Charged and aromatic side chains lie close together at this site on a Cro/Cl family transcriptional regulator from Chloroflexota. A binder must cover the rings while leaving the charges with water or suitable partners. The binder here is an antibody Fv. Every structure and binding outcome below comes from computational prediction, with none measured.

Target sequence, possibly a single domain: MMAYWRVREIAEPERWSARKLAQASGLAYNTVWLIWTGKAKRADLETLEAIARVLKVTPGELIGSGEGATTVQEA

Starting Fv: VH: EVKLVESGGGLVKLGGSLKLSCAASGFIFEEAIMSWVRQTPEKRLELVAAISNGKNNTYYPDTVKGLFTISRDNAKNTLYLQMSRLKSEDTALYYCTRTLFNSYTRELSIYWGQGTSVTVSS VL: DIVLTQSTSSLSASLGDRVTITCRASQDIHDNLSWYQQRPDGTVKLLIYYADDLASGVPSRFSGSGSGTDYSLTITNLEQEDIATYFCQQGDYFDGITFGGGTKLEIK

Co-folded model of the target and the binder:
């Protein structure tokens, strides 16, 4: 629980979906779905690079740490 | 607490126009995906429009594309739906919805307002 | 478009019962399925998302299951406040969302 996926928070505001991201990155739908929902426990570096390229971020930006918990809030 | 209060519904003549509003509070408005969902007299639910916090990030189904415009005013925490050239099939209860995804907890949070009624009469 | 079919349009059951409401998709929707409760006063509430994840504040007597094209909502120990219409929903906003036709649940 210290690391978490930031893919949906980066992608969805820019009109991405799990399906569109999988198509654009050339990845299997279920691979991207598990990352999109935050449930994936692992990913290949090649998977991170493919998603990062499509979203125009670095692979490192796709992952947050436990310190990021305070930046996500409901008012 | 999250609050979504729709307004602006009413009786409108065929071919007319109407602008709905949704006043929002209790969350960071600009972080949410906002939408309008309508329920027809037959009780069917249909997404009418959605808007993200990004630039030019709207969605419309083909049934209302070019007729309805979703917009948001983040300074006023208010969502809008401009409807034009209204048809009888646009008669419905219009709900405002708010969606937030928390990346850290993986929690998806969706709230619906109480709705505002639109009746299009011939 | 992905069509969601709730084959039962209305359902009667007794307090304390267990009921199961079904939703069938016209193609594989990969667990991207939500369940909503609409009470008679029109109030709508998210119950389940991602096929089987319970939304915050929803009693644990609600549960979701299924995969592929076949999904279910199960309610155990029915209570009076469970009188409602239940809708399934698939998809993401920017791919287009569709809803099932609803299943109205009545007690007794």
């Amino acid at each position: 629980m210290m690391a978490y996926w930031r893919v949906r928070e980066i992608a969805e505001p820019e009109r991405w979906s799990a399906r569109k991201l999988a198509q654009a990155s050339g990845l299997a739908y279920n691979t991207v779905w598990l990352i999109w929902t935050g449930k994936a426990k692992r990913a290949d570096l090649e998977t991170l690079e493919a998603i990062a390229r499509v979203l125009k971020v670095t692979p490192g930006e796709l992952i947050g740490s436990g310190e990021g918990a305070t930046t996500v809030q409901e008012a | 607490e999250v609050k979504l209060v729709e307004s602006g519904g009413g009786l409108v003549k065929l071919g007319g126009s109407l602008k709905l509003s949704c006043a929002a509070s209790g969350f960071i408005f600009e972080e949410a995906i906002m939408s309008w969902v309508r329920q027809t007299p037959e009780k069917r639910l249909e997404l009418v429009a959605a808007i993200s916090n990004g630039k030019n990030n709207t969605y419309y189904p083909d049934t209302v594309k070019g007729l309805f415009t979703i917009s948001r005013d983040n300074a006023k925490n208010t969502l809008y739906l401009q409807m034009s050239r209204l048809k009888s099939e646009d008669t419905a209860l219009y709900y405002c919805t708010r969606t937030l995804f928390n990346s850290y907890t993986r929690e998806l949070s969706i709230y619906w307002g109480q709705g505002t009624s639109v009746t299009v009469s011939s | 478009d992905i069509v969601l079919t709730q084959s039962t349009s209305s359902l009667s059951a007794s307090l304390g019962d267990r009921v199961t409401i079904t939703c069938r998709a016209s193609q594989d929707i990969h667990d991207n399925l939500s369940w909503y409760q609409q009470r008679p006063d029109g109030t709508v509430k998210l119950l389940i998302y991602y096929a089987d994840d319970l939304a915050s504040g929803v009693p644990s007597r609600f549960s979701g299951s299924g995969s592929g094209t076949d999904y279910s909502l199960t309610i155990t120990n029915l209570e009076q406040e469970d009188i409602a219409t239940y809708f399934c929903q698939q998809g993401d906003y920017f791919d287009g969302i569709t809803f099932g036709g609803g299943t109205k649940l009545e007690i007794k």

Numbering is sequential along each chain. Binder residues are labelled VH or VL, and all others belong to the target.

## Step 1: Two isoleucines in CDR-H3

As far as binding the target goes, VH Phe101Ile with VH Leu108Ile is predicted to be strongly detrimental. VH Phe101 lies against Arg8 and Thr37, whereas isoleucine reaches only Arg8. VH 108 merely grazes Arg8 in either form, and VH Ser52 loses its hydrogen bond to the Pro13 backbone. A flat ring may suit the arginine better than a branched chain does. The starting design remains the running best.

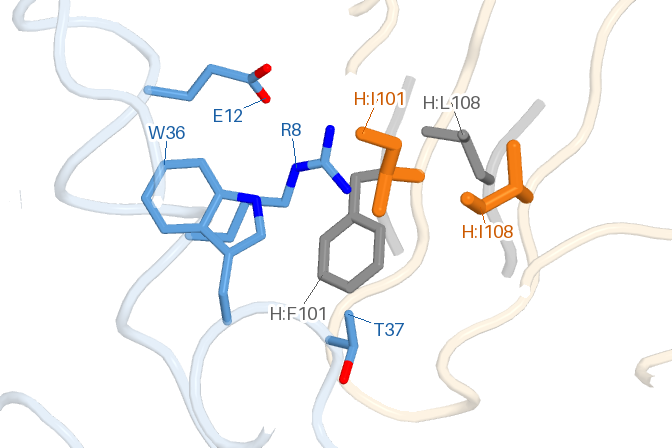
VH Phe101Ile and VH Leu108Ile near Arg8 and Thr37, with old side chains gray, new ones orange and target residues blue. Only one of the repeated predictions is pictured each time, with dashes for its possible hydrogen bonds; only those that persist from model to model count as bonds in the text.

## Step 2: VH 103 and VL 30

Introducing VH Ser103Tyr and VL His30Met sharply lowers the binder's predicted affinity. VH Ser103 rests on Tyr4 and hydrogen-bonds to Glu9. Tyrosine touches both, plus Arg8, but forfeits that bond. VL Met30 keeps the Tyr29 contact and loses a backbone hydrogen bond to Trp33. Extra packing apparently cannot repay the lost polar contacts, even though VH Arg106 gains a bond to the Gly38 backbone.

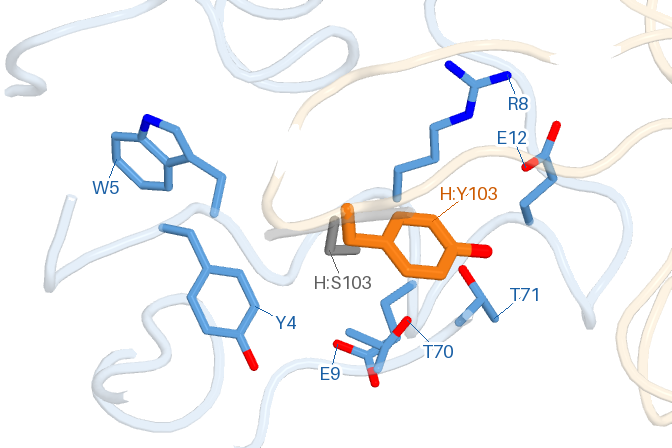
VH Ser103Tyr with Tyr4, Arg8 and Glu9.

## Step 3: VH 57 and VH 98

The variant carrying VH Asn57Asp and VH Arg98Asn is set against the running best, and its predicted binding is far inferior. VH Asn57 hydrogen-bonds to the Pro13 backbone and leans on Arg15. Aspartate keeps only the latter contact. It lacks the amide's hydrogen donor and puts a negative charge near Glu14, both plausible costs. VH 98 also loses a glancing contact with Glu74.

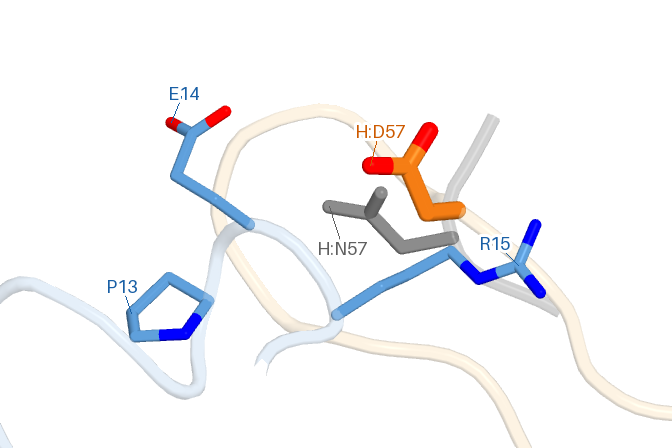
VH Asn57Asp beside Pro13, Glu14 and Arg15.

## Step 4: VH 56 and VH 103

Following VH Asn56Leu and VH Ser103Thr, the modelled complex is much less stable. VH 56 has no settled target contact before or after. Threonine retains a hydroxyl, yet it only brushes Tyr4, Trp5 and Glu9, and the hydrogen bond disappears, as does that of VH Ser52. The added methyl may keep the hydroxyl from lining up with Glu9.

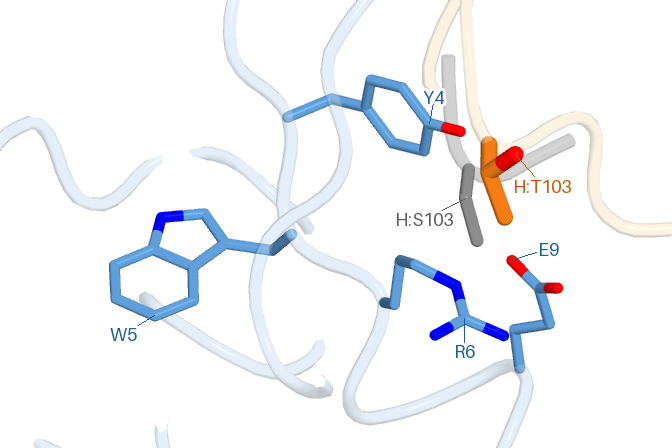
VH Ser103Thr near Tyr4, Trp5 and Glu9.

## Step 5: VH 57 and VL 95

For predicted binding, VH Asn57Lys with VL Asp95Tyr is highly detrimental. The swaps remove both the amide that bonds to Pro13 and a carboxylate that sits against Ser17 and forms a salt bridge with Arg19. The variant cannot be placed reliably on the target, so its contacts are unknown. Adding positive charge and removing negative charge near Arg15 and Arg19 is a possible cause.

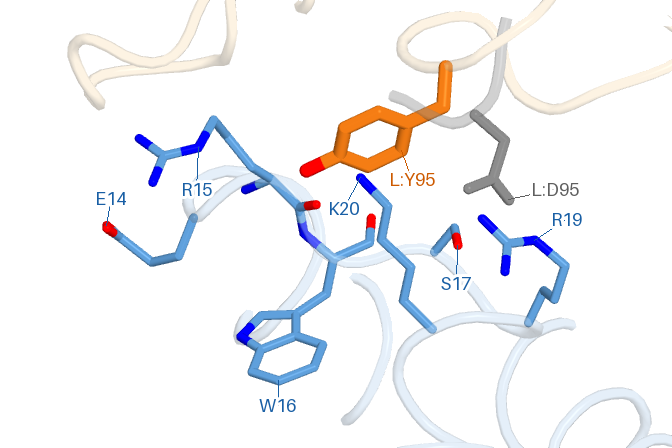
VL Asp95Tyr laid onto the earlier design's pose, near Ser17, Arg19 and Lys20.

## Step 6: VH 109 and VL 32

Introducing VH Ser109Val and VL Asn32Tyr lowers predicted affinity. VH 109 skims Glu74 either way. VL Tyr32 preserves the asparagine's packing on Trp33 and adds a hydrogen bond to Trp36, while VL Asp31 picks up Trp33 and VL Tyr50 picks up Lys39. However, VL His30 loses its backbone bond, and VL Asp92 comes near the like-charged Glu12. The larger ring may shift its neighbours at a net cost.

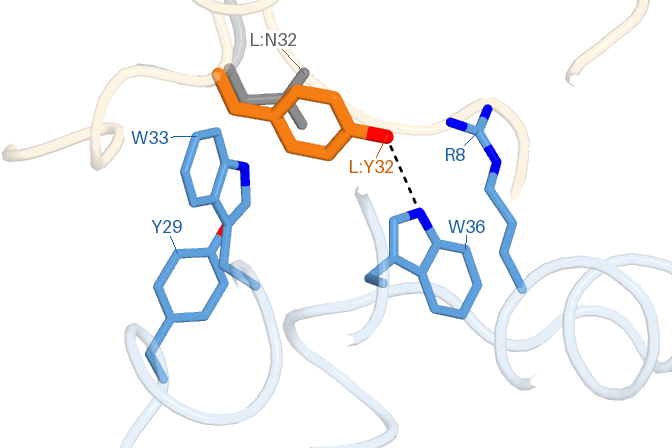
VL Asn32Tyr with Trp33 and Trp36.

## Step 7: VH 104 and VL 50

Set against the running best, the VH Tyr104Asp, VL Tyr50Arg variant is predicted to bind far less well. VH Tyr104 covers Tyr4 and Ala69, while VL Tyr50 covers Trp33 and Thr37 and hydrogen-bonds to Arg8. No dependable binding geometry emerges for the variant. Aspartate offers little surface for packing, and arginine might be repelled by Arg8 and Lys39.

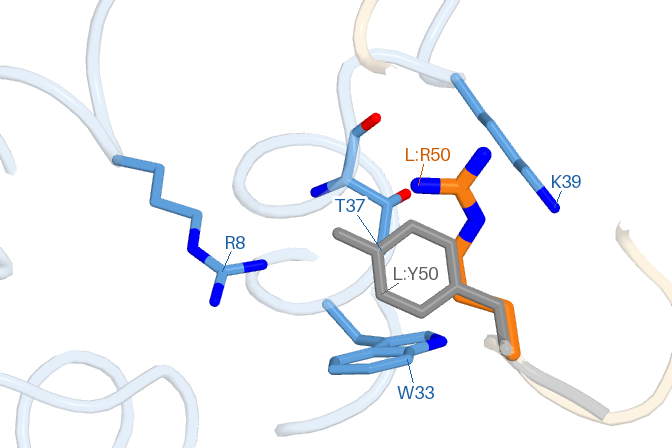
VL Tyr50Arg laid onto the earlier design's pose, near Arg8, Trp33, Thr37 and Lys39.

## Step 8: Rings at VH 56 and VH 103

Following VH Asn56Tyr and VH Ser103His, the complex is predicted to be less stable. VH 56 still finds no lasting partner. VH His103 touches Tyr4, Arg8 and Glu9 without serine's hydrogen bond. VH Asn53 also leaves Pro13, and VL His30 loses its bond to Trp33. Tyrosine, threonine and histidine all give up the Glu9 bond, suggesting that serine fits best, though each comes with a second swap.

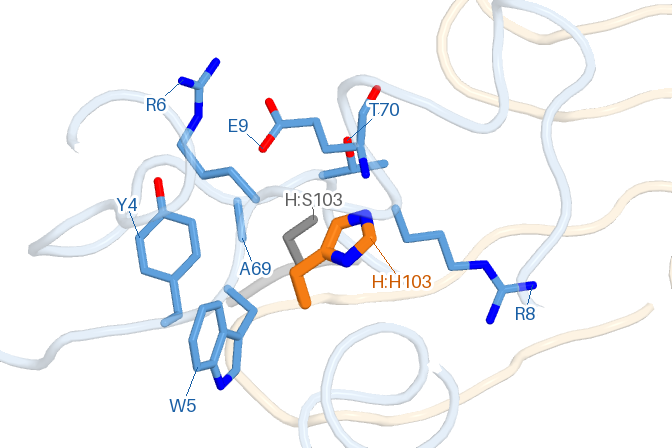
VH Ser103His with Tyr4, Arg8 and Glu9.

## Step 9: VH 109 and VL 92

As far as binding goes, VH Ser109Leu with VL Asp92Pro is predicted to be severely detrimental. Beforehand, VH Ser109 hardly reaches Glu74 and VL Asp92 rests on Ser17. The variant's placement is too uncertain for contacts to explain the result. Proline removes a charge and restricts the backbone, which could distort CDR-L3.

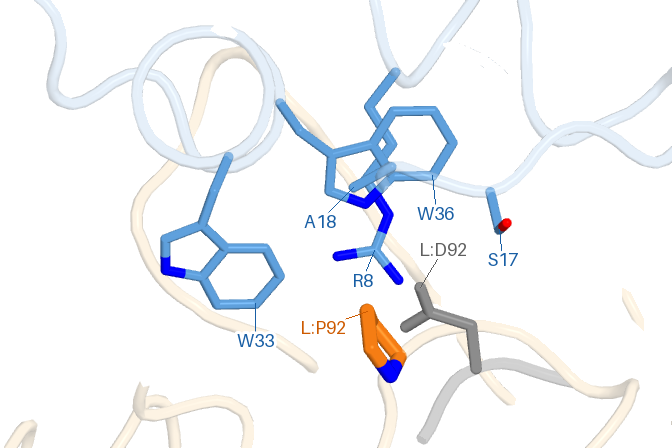
VL Asp92Pro laid onto the earlier design's pose, near Arg8 and Ser17.

## Step 10: VH 33 and VL 32

Introducing VH Ile33Arg and VL Asn32Ile greatly lowers predicted affinity. VH Ile33 lies against Glu12. Arginine adds a salt bridge there but also approaches the positive Arg8. VL Ile32 keeps Trp33 and reaches Tyr29, and VL Asp92 pairs with Arg8. Meanwhile, VH Ser52 loses its bond to Pro13 and VH Asn53 its packing there. Repulsion and a loosened hold on Pro13 may outweigh the new ion pairs.

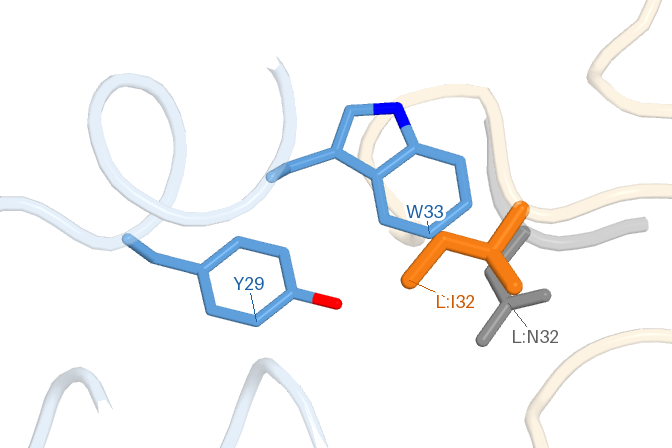
VL Asn32Ile beside Tyr29 and Trp33.

## Step 11: VH 27 and VH 56

The VH Phe27Tyr, VH Asn56Phe variant is set against the running best, and its predicted binding is about the same. VH 27 gives up a faint touch on Ala75, VH 56 remains without steady contact, and VL Asp92 nears Glu12. Both positions appear peripheral, which hints that VH 103 drives the losses in steps 4 and 8. Neither swap is kept.

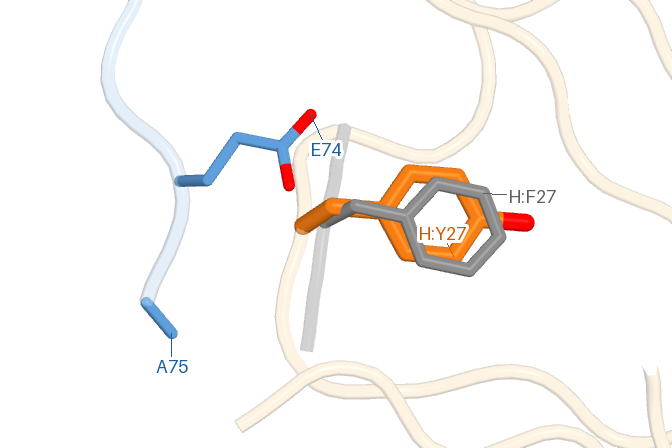
VH Phe27Tyr near Glu74 and Ala75.

## Step 12: VL 50 and VL 94

Following VL Tyr50Asn and VL Phe94Leu, the modelled complex is more stable. VL Asn50 retains Trp33 but gives up Thr37 and the hydrogen bond to Arg8. VL Leu94 still packs against Arg15, adds Glu12, and moves its backbone hydrogen bond from Lys20 to Arg15.

The wider interface rearranges too. VL Asp92 leaves Ser17 for a salt bridge with Arg8, VH Tyr59 meets Arg15, and VL Asp31 meets Trp33. The smaller side chains may permit a better overall fit, although their individual shares are unknown. VH Ser52 and VL His30 both lose their hydrogen bonds, so those bonds alone are unlikely to explain the earlier losses. Both swaps enter the running best.

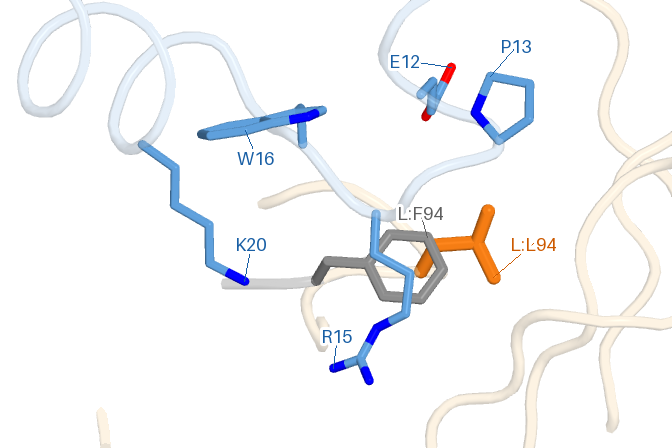
VL Phe94Leu with Glu12, Arg15 and Lys20.

## Step 13: VH 53 and VL 30

For binding the target, VH Asn53Pro with VL His30Gly is predicted to be beneficial. VH Pro53 takes over the packing on Pro13 with a nonpolar ring that may also stiffen CDR-H2. At VL 30, side-chain packing on Tyr29 gives way to a backbone hydrogen bond with it, perhaps because glycine lets the loop approach closely. VL Leu94 loses Glu12. Both swaps are carried forward.

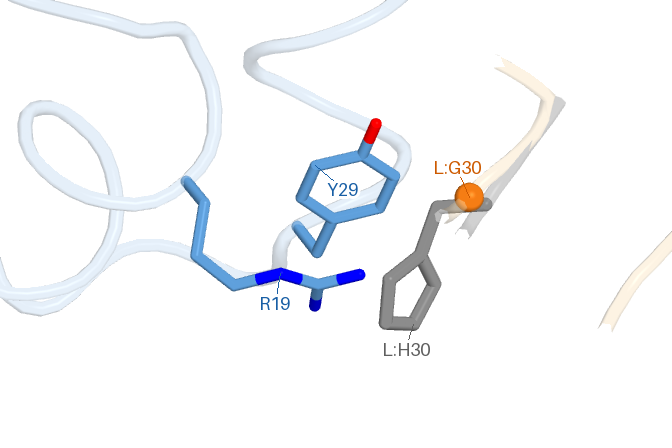
VL His30Gly near Arg19 and Tyr29.

## Step 14: VH 100 and VL 29

Introducing VH Leu100Trp and VL Ile29Lys markedly lowers predicted affinity. Tryptophan reaches Gln73, where leucine has no stable contact, and VH Arg98 gains Glu74. VL Ile29 grazes Arg19 and Tyr29, but lysine grazes only Arg19. The backbone bond to Tyr29 passes from VL Gly30 to VL Asp31, and VH Thr58 loses its backbone bond to Arg15. Lysine may unsettle CDR-L1, and contacts with the target's tail seem not to compensate. The running best is unchanged.

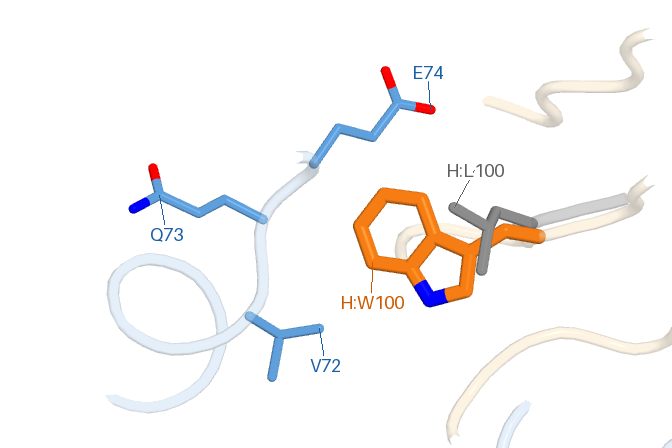
VH Leu100Trp beside Gln73 and Glu74.

## Step 15: VL 30 and VL 94

The VL Gly30His, VL Leu94Phe variant is set against the running best, and its predicted binding is far inferior. Both swaps restore starting residues. Histidine trades the Tyr29 hydrogen bond for packing. Phenylalanine loses leucine's contact with Pro13 and returns the backbone bond from Arg15 to Lys20. VL Asp95 regains its salt bridge with Arg19, but VL Asp92 loses its own with Arg8, and VL Asp31 leaves Trp33. Because VL Asn50 and VH Pro53 remain, the loss implies that VL Gly30, VL Leu94 or both matter.

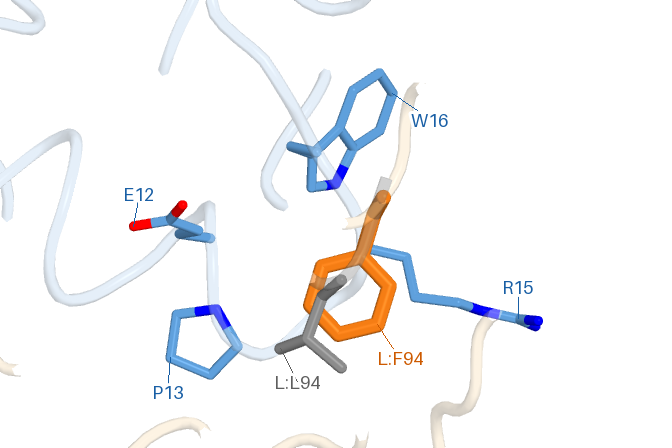
VL Leu94Phe with Pro13 and Arg15.

## What the predictions favor

The best design overall comes from step 13 and carries VH Asn53Pro, VL His30Gly, VL Tyr50Asn and VL Phe94Leu. It is predicted to bind far better than the start, with a confidently modelled interface.

Final Fv: VH: EVKLVESGGGLVKLGGSLKLSCAASGFIFEEAIMSWVRQTPEKRLELVAAISPGKNNTYYPDTVKGLFTISRDNAKNTLYLQMSRLKSEDTALYYCTRTLFNSYTRELSIYWGQGTSVTVSS VL: DIVLTQSTSSLSASLGDRVTITCRASQDIGDNLSWYQQRPDGTVKLLIYNADDLASGVPSRFSGSGSGTDYSLTITNLEQEDIATYFCQQGDYLDGITFGGGTKLEIK

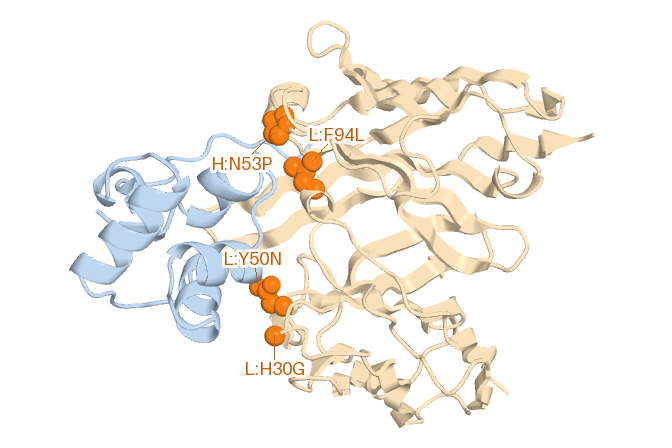
The final complex, with the target pale blue, the binder pale orange and side chains that differ from the start shown as orange spheres.

Along the target's Pro13 to Arg15 loop, the predictions favor compact packing from VH Pro53 and VL Leu94, a neutral amide at VH 57, and backbone bonds from VH Thr58 and VL Leu94. Nearby, they favor serine at VH 103 for Glu9, isoleucine at VH 33 against Glu12, and rings at VH 101 and VH 104 against Arg8 and Tyr4.

Around Tyr29 and Trp33, the favored residues are small: VL Gly30, VL Asp31, VL Asn32 and VL Asn50. Aspartates at VL 53, VL 92 and VL 95 pair with Lys39, Arg8 and Lys20 respectively, though VL Asp92 also lies near Glu12.

Since every swap is tested in a pair, single-position preferences remain inferences. With that limit, the predictions argue against extra bulk at VH 103 or VL 30, charge at VH 57, new positive residues near the target's arginines, and proline at VL 92. More contacts, or even a new salt bridge, do not by themselves improve predicted binding here.